Q: The target is ribosomal RNA small subunit methyltransferase E from Gloeobacterales.

Target sequence: MRAPRLLIEPDQIEGKCAQLTAAQARYLRQVLRLRNGAKVTVANGQGQLWQAVLAGEFLQLAGPIAAEQTELATIATIACAVPKGDRWDWLLQKATELGVGRIVPLIAARSVVRPDAARHRRWQAIVREAAEQSERLILPVIELPADFAAFVATCQDEVRLVCTARGGRPSLLRFLPTPRITLVFGPEGGFEEAEVARARTAGFAECGLGKRILRAETAPLVALSWLAAWDEGLTEDA

Starting nanobody, numbered sequentially along its chain: EVQLVESGGGVVQPGGSLRLSCVASRILYILYIPAWYRQTPGNQRDWLATIRDERNILYADSVKGRFTVSRDNAKNTVYLQMNSLRPEDTALYYCRDQYFDYWGQGTLVTVSS

Predicted complex (target, then binder):
């Protein structure tokens, strides 16, 4: 039987013990029906993994264990206009499963959804749950909503791309390899020409994601899946 | 609190080789996705190589085939083996952990006859 895996906050760790939250303790004992002495694998969301043993309201940590590498070698940021309805939650979950490092909710000129900061804790919970279920070692970051102009002015990744449906743009894959990549996606109505020009002035290039038109919630996932496939292809030839 | 420390820089003739090392100085910090950069005077830092693990390594085109990155997790150390060095490889070489954005102070490599 494989030990269950629990993602905890670093501040839950004191010495060789991790204090469980009430929700975590209920999950281990009532949902998973574990008893004291049961083995649990603990991740801190910062690349560290331990074997641990359930002991009342605590986990007793053993030494660190070798972690299966689940993270992309290229650190990816997606910066996305927020789509309508519940599609944003779905996007957060799937982007996390696909190995995204950082997610930036954008507010652009043609944005229909203009979220406020009050939703941020709920988004963090969605991302955390998806990271735990997908067994990621690093907890991806979901940022507060950002204005498009401010975001593009401060982005410093080596590769910075606006992903558009416009024809004649080079594939995202033409910009690899890179240590860090930022991929920007517009609202359903697209970006204004002035917005694209501003991004270009800030060092962004335009890229394509194939010949078909993709919905706003689909395009970021396609981009992430292409990046993940490229990353995995490196290991086949090594 | 986390410090990355590079070493192994020096002066070498064109065509020569050097091996750089980088180690993290904090007991509980383990290098996660280390990378090497270099900087020439008046320019921004250029990315050279990133290593996740032995099977997933990224190289910039400018150094592919000449430079090899490796890591020794038991020593929490990353290495850059530089072969066939050219005068244009003269630079200050930096170690970085990509995910946590920690940088070393740099080690100078000079390639001259």
């Amino acid at each position: 039987m494989r030990a269950p895996r629990l993602l905890i906050e670093p501040d839950q760790i004191e010495g060789k013990c991790a204090q469980l939250t009430a929700a975590q303790a209920r999950y281990l004992r009532q949902v998973l029906r574990l008893r004291n002495g049961a083995k649990v694998t603990v991740a801190n969301g910062q690349g560290q993994l331990w074997q641990a043993v359930l002991a009342g309201e605590f986990l007793q940590l053993a030494g660190p264990i070798a972690a299966e590498q689940t993270e992309l070698a290229t650190i990816a940021t997606i910066a996305c206009a927020v789509p309508k309805g519940d599609r944003w939650d779905w996007l957060l979950q799937k982007a996390t499963e696909l190995g995204v490092g950082r997610i930036v909710p954008l507010i652009a000129a043609r944005s229909v959804v203009r979220p406020d900061a009050a939703r941020h804790r709920r988004w963090q919970a969605i991302v955390r749950e998806a990271a735990e279920q997908s067994e990621r070692l690093i907890l991806p970051v979901i940022e507060l909503p950002a204005d498009f102009a401010a975001f593009v002015a401060t982005c410093q990744d080596e590769v910075r791309l606006v992903c558009t449906a416009r024809g004649g743009r080079p594939s995202l894959l033409r910009f690899l390899p890179t240590p860090r990549i930022t991929l920007v996606f517009g609202p359903e109505g697209g970006f204004e020409e002035a917005e694209v020009a501003r991004a270009r002035t800030a060092g962004f290039a335009e890229c394509g994601l194939g010949k078909r038109i993709l919905r706003a919630e689909t395009a970021p996932l396609v981009a992430l899946s292409w990046l993940a496939a490229w990353d995995e292809g490196l290991t086949e030839d090594a | 609190e986390v410090q990355l420390v590079e070493s192994g820089g020096g002066v070498v003739q064109p065509g020569g080789s050097l091996r750089l090392s980088c180690v993290a100085s904090r007991i509980l910090y383990i290098l996660y996705i280390p990378a090497w950069y270099r900087q020439t005077p008046g320019n921004q830092r250029d990315w050279l190589a990133t290593i996740r693990d032995e099977r997933n390594i990224l190289y910039a085109d400018s150094v592919k085939g000449r430079f090899t990155v490796s890591r020794d997790n038991a020593k929490n150390t990353v290495y850059l083996q530089m072969n066939s060095l050219r005068p244009e490889d003269t630079a200050l070489y930096y170690c970085r952990d990509q995910y946590f954005d920690y940088w070393g102070q740099g080690t100078l490599v000079t390639v001259s006859s």

A: All structures and changes in binding described here come from computation, not measurement.

Q: What does D53K do in the nanobody's CDR2?

A: It is predicted to diminish binding sharply. D53 only grazes the target's Q69, yet with lysine there the nanobody has no reliably modelled position on the target. The charge reversal may be responsible, although that faint contact cannot explain so large an effect. The starting design remains the incumbent.

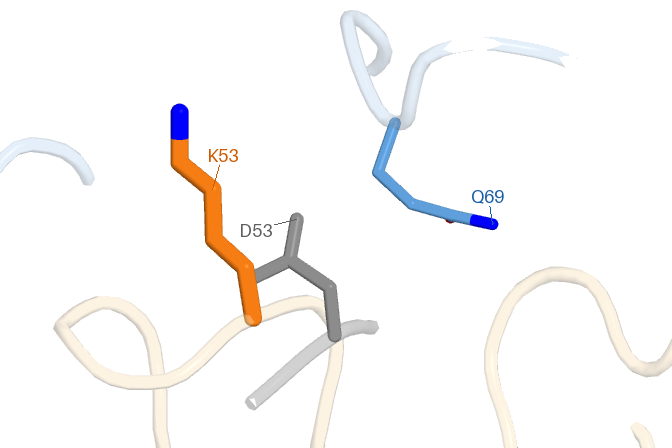
D53K beside the target's Q69, with the old side chain in gray, the new one in orange and target residues in blue. Dashes in these pictures mark polar contacts in a single prediction; the text counts only contacts that most of the models share.

Q: What about L28G, in CDR1?

A: This mutation is predicted to boost binding. L28 hydrogen-bonds through its backbone to the target's Q48, whereas glycine hardly meets that residue. The contacts do not account for the gain, though glycine's flexibility might let the loop settle more comfortably. This variant becomes the incumbent.

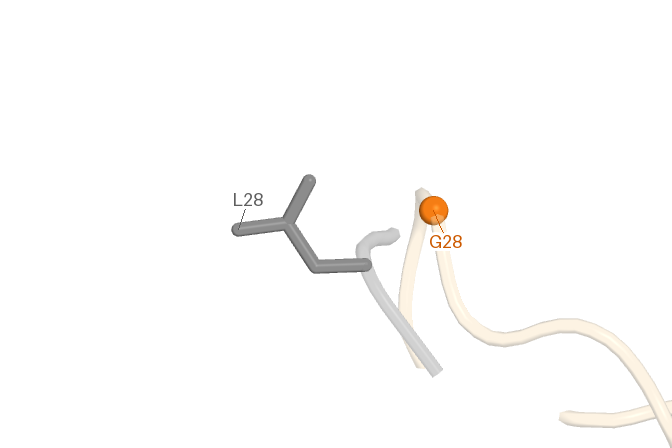
L28G, with no target residue near enough to be drawn.

Q: How does F100L in CDR3 fare on top of that?

A: A boost in binding is predicted. Phenylalanine rests against the target's Q46 and I138, and the smaller leucine keeps only Q46. Elsewhere, the binder's I33 now meets target E71, and its Y99 gains a hydrogen bond to the backbone of target L72. Hydrogen bonds from binder Y32 and Y37 to target Q69 and E158, respectively, disappear. Less bulk may let the neighboring Y99 seat better. The incumbent now carries L28G/F100L.

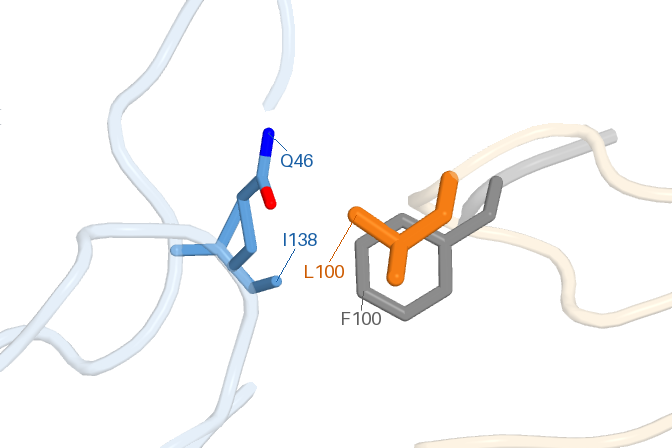
F100L with the target's Q46 and I138.

Q: And Y99F, one position along?

A: Predicted binding diminishes. Tyrosine lies against the target's E71, I75 and I138 and hydrogen-bonds to the L72 backbone. Phenylalanine keeps I75 and I138 and adds target G101, but loses both E71 and the hydrogen bond. Binder I33 also leaves E71. Since the two side chains differ only by a hydroxyl, this site seems to want a polar tip on its ring. Y99 stays.

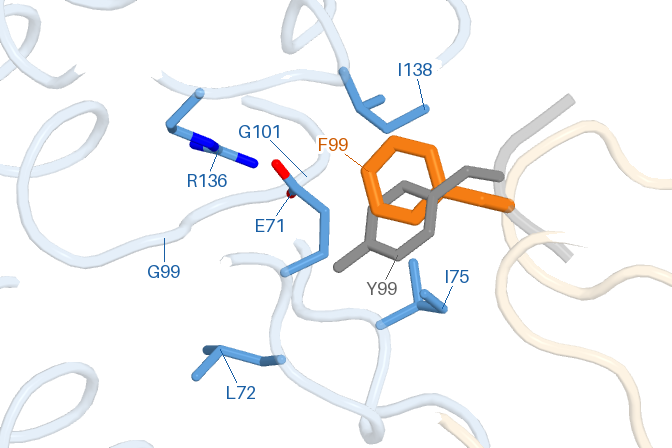
Y99F among target residues including E71, L72, I75, G101 and I138.

Q: What happens with R52S in CDR2?

A: Binding is predicted to diminish greatly. R52 lies along the target's Q69, hydrogen-bonds to the E71 backbone and forms a salt bridge with D231, on a helix. Serine retains the backbone bond and touches target A73, but is too short and uncharged to replace the bridge. Binder N56 and Y99 also lose their hydrogen bonds to the target backbone, which suggests that arginine steadies a wider network. The incumbent is unchanged.

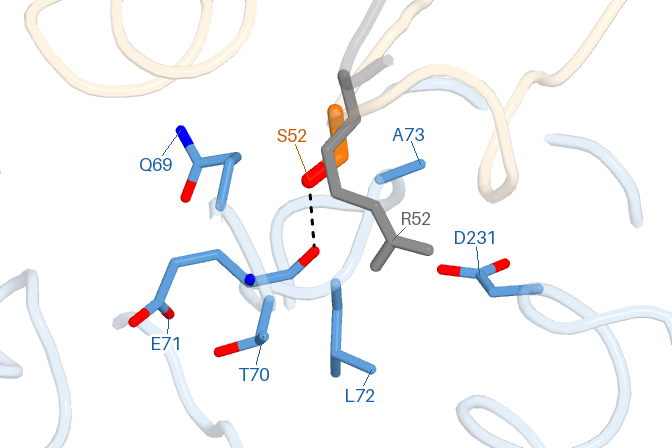
R52S with nearby target residues including Q69, E71, A73 and D231.

Q: What is the outcome of Y32F, in CDR1?

A: It too is predicted to diminish binding greatly. Y32 spreads across the target's G47, Q69, E71, L137 and I138, while phenylalanine holds no lasting contact. The nanobody shifts, bringing its I30 and L31 against the target and breaking the links from its R52 and N56 that involve the D231 side chain and backbone, respectively. The contacts do not reveal why removing a hydroxyl causes such a rearrangement. The mutation is dropped.

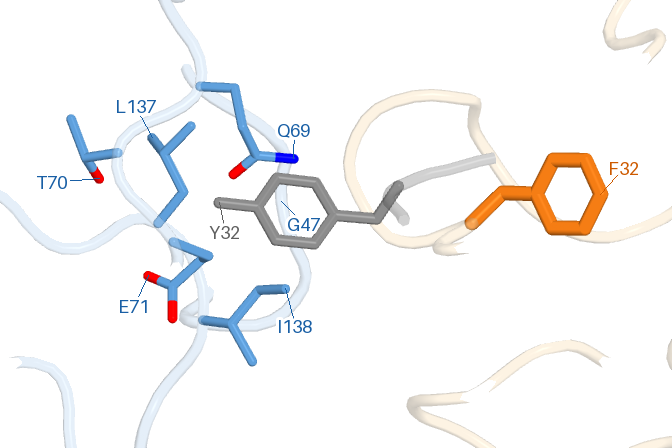
Y32F with target residues including G47, Q69, E71, L137 and I138.

Q: How does D53N compare with the incumbent?

A: The prediction is diminished binding, though less severely than with lysine. Asparagine skims the target's Q69 just as aspartate does, so the contacts offer no explanation. Removing the negative charge hurts and reversing it hurts more, which suggests the charge matters, perhaps through longer-range electrostatics or the shape of CDR2. D53 is retained.

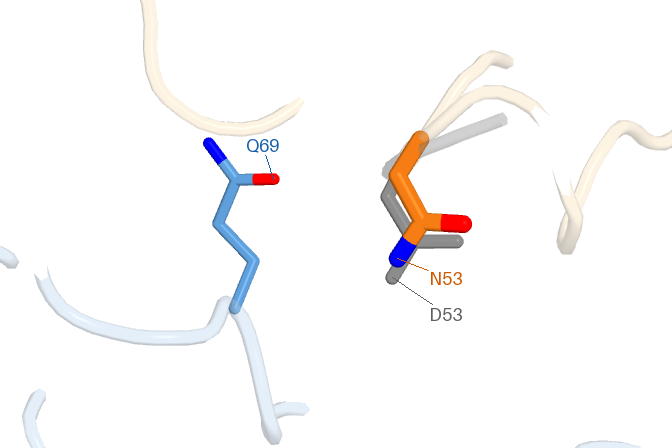
D53N next to the target's Q69.

Q: What does Y32R do?

A: It is predicted to leave binding about the same. Arginine keeps the target's G47 and I138 and adds Q46, giving up Q69, E71 and L137. Binder G28 and Y37 gain hydrogen bonds to target Q48 and E158, while binder Y99 loses its bond to L72 and binder I33 and L100 lose contacts. These exchanges may roughly cancel, and an aromatic ring appears unnecessary here. The incumbent keeps Y32.

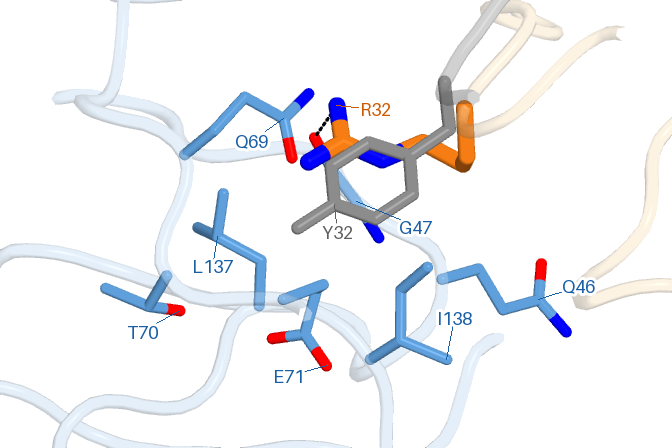
Y32R with target residues including Q46, G47, Q69, E71 and I138.

Q: And Q98V, in CDR3?

A: A large drop in binding is predicted. Glutamine sits against the target's I75. Valine keeps that contact, adds P179 and R180, and hydrogen-bonds to R180 through its backbone, while binder R96 gains a salt bridge to target E158. However, binder I33 and Y99 both leave target E71, and binder Y32 leaves Q69. The branched side chain may draw CDR3 toward R180 at the expense of the loop around E71. Q98 stays.

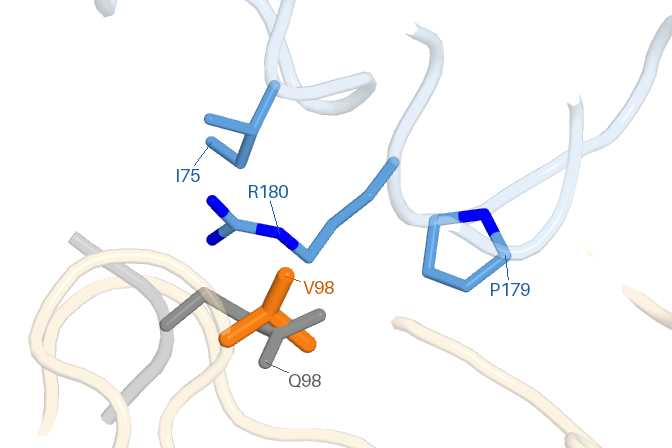
Q98V with the target's I75, P179 and R180.

Q: What comes of I30H, in CDR1?

A: Predicted binding is essentially unchanged. Isoleucine only brushes the target's Q48 and P64, and histidine brushes Q48 alone. A side chain at the rim probably has little to gain or lose by becoming more polar. The mutation is not carried forward.

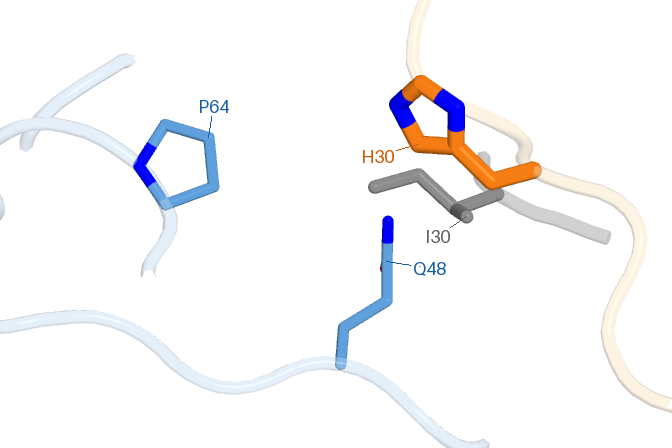
I30H near the target's Q48 and P64.

Q: How does R52M fare?

A: It is predicted to diminish binding steeply. Methionine is long enough to lie along the target's Q69, E71, L72 and A73, but makes neither the salt bridge to D231 nor the hydrogen bond to the E71 backbone. Binder N56 again loses its bond to the D231 backbone, and new hydrogen bonds elsewhere do not make up the loss. Taken with serine, this suggests that length and packing cannot stand in for the positive charge. R52 remains.

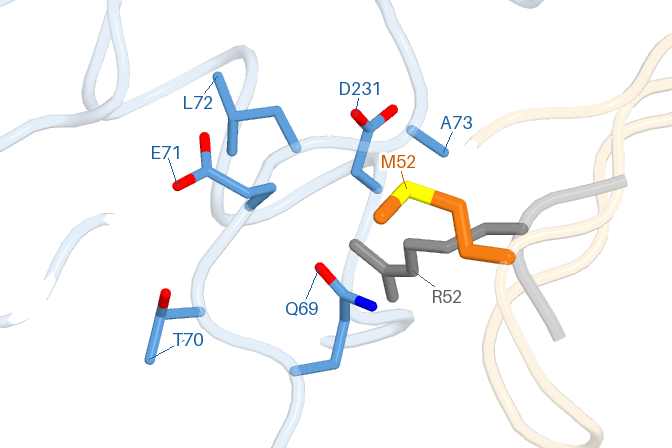
R52M with target residues including Q69, E71, L72, A73 and D231.

Q: What about Y59N, in CDR2?

A: No real change in binding is predicted. Tyrosine and asparagine each make only glancing contact with the target's P177, so the ring seems to contribute little to the interface. The incumbent stands.

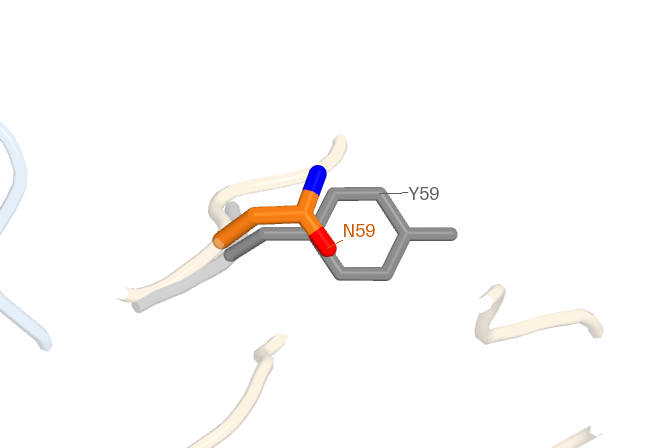
Y59N, with no target residue lying close enough to appear.

Q: And its neighbor, L58F?

A: This variant is predicted to diminish binding substantially. Leucine nestles against the target's A73, P177 and W230, a hydrophobic patch where loops meet a helix. Phenylalanine touches all three and also reaches D231. No contact is lost, so the cause is uncertain, but the larger, rigid ring may crowd the patch or the aspartate that pairs with binder R52. L58 is kept.

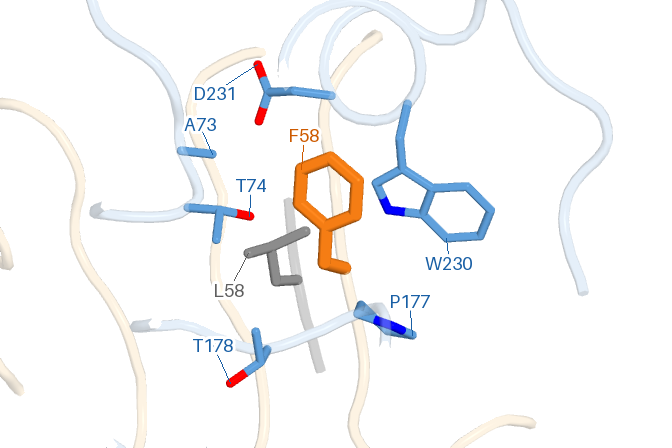
L58F with target residues including A73, P177, W230 and D231.

Q: What does Y32V do?

A: It is predicted to boost binding. Of tyrosine's contacts with the target's G47, Q69, E71, L137 and I138, valine keeps only I138, a natural partner for a small hydrophobic side chain. Tyrosine, arginine and valine all touch I138, while the poorly faring phenylalanine does not, so this may be the contact that counts. Why shedding the others helps is unclear. The incumbent becomes L28G/Y32V/F100L.

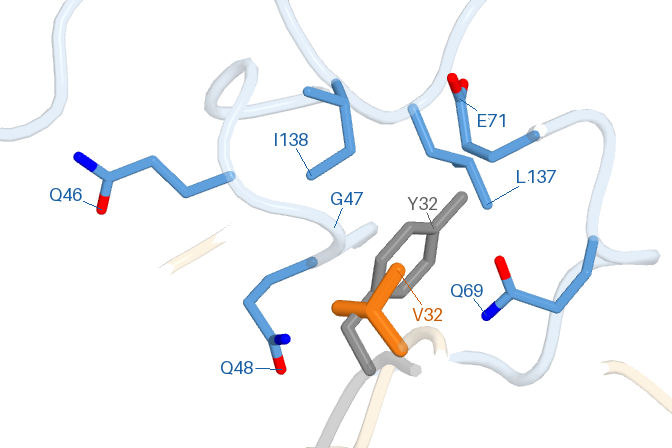
Y32V with target residues including G47, Q69, E71, L137 and I138.

Q: How does R52W do in that background?

A: Predicted binding diminishes markedly. Tryptophan leans on the target's E71 and I138, losing arginine's salt bridge to D231 and its hydrogen bond to the E71 backbone. The whole nanobody moves, pulling its V32 off I138 and breaking hydrogen bonds from its I30 and N56 to target Q48 and D231. Small, flexible and aromatic neutral replacements have all fared badly, pointing to the charge as the likely requirement. The incumbent holds.

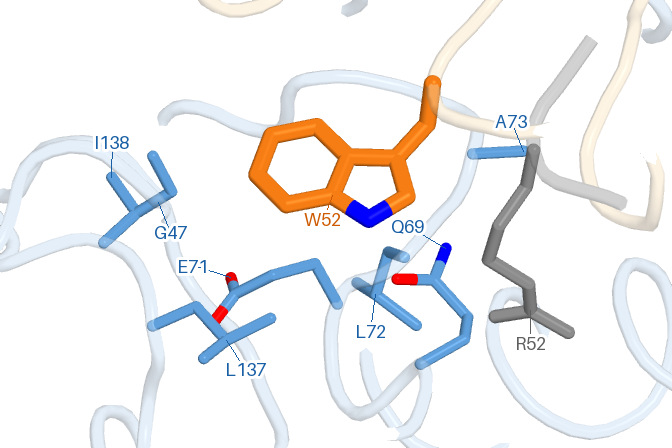
R52W with target residues including Q69, E71, A73 and I138.

Q: What happens with N56V, in CDR2?

A: Binding is predicted to stay roughly level. Asparagine hydrogen-bonds to both the side chain and backbone of the target's D231, whereas valine simply rests against it. Binder R52 switches its salt bridge to the adjacent target E232, and binder V32 and I33 pick up contacts with Q69. The asparagine's bonds thus seem replaceable, perhaps because arginine still finds an acidic partner. N56 is retained.

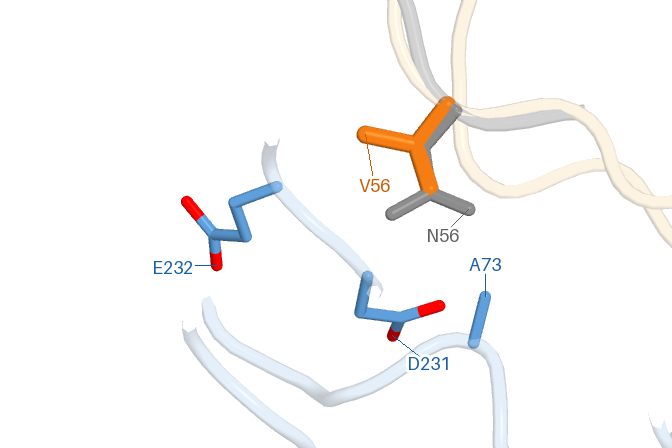
N56V with the target's A73, D231 and E232.

Q: Which design is best overall?

A: The L28G/Y32V/F100L variant. It is predicted to bind far better than the starting nanobody, and its interface is modelled with confidence. All three mutations make a side chain smaller.

Its sequence: EVQLVESGGGVVQPGGSLRLSCVASRIGYILVIPAWYRQTPGNQRDWLATIRDERNILYADSVKGRFTVSRDNAKNTVYLQMNSLRPEDTALYYCRDQYLDYWGQGTLVTVSS

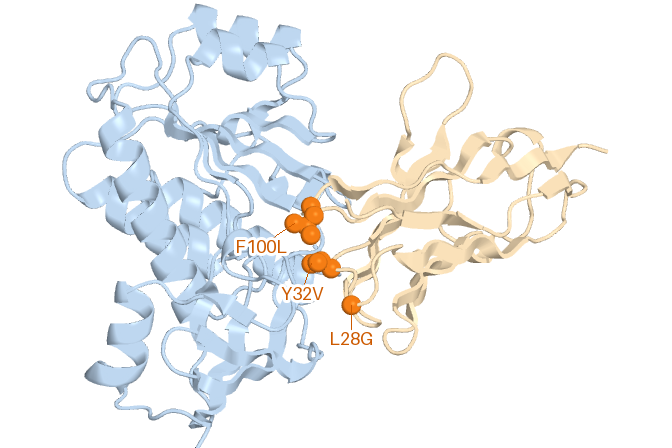
The final complex, with the target in pale blue, the nanobody in pale orange and the side chains that differ from the start as orange spheres.

Q: What does this target want from a binder?

A: The predictions favor arginine at binder position 52, reaching the target's acidic D231 or E232, and tyrosine at 99, packed against E71, I75 and I138 with a hydrogen bond to the L72 backbone. They favor leucine at 58 for the target's A73, P177 and W230, glutamine at 98 beside I75, and aspartate at 53 despite its scant contact. Binder W47 also covers target P177 to P179, though no variant tests it.

On the side facing the target's Q46, Q48 and I138, smaller residues are preferred: glycine at binder position 28, valine at 32 and leucine at 100. Binder positions 30, 56 and 59 each tolerate the one substitution tried.

The predictions argue against removing the charge at 52 or 53, placing phenylalanine at 32, 58 or 99, and putting valine at 98. Extra contacts alone are a poor guide, since several variants gain them while predicted binding falls.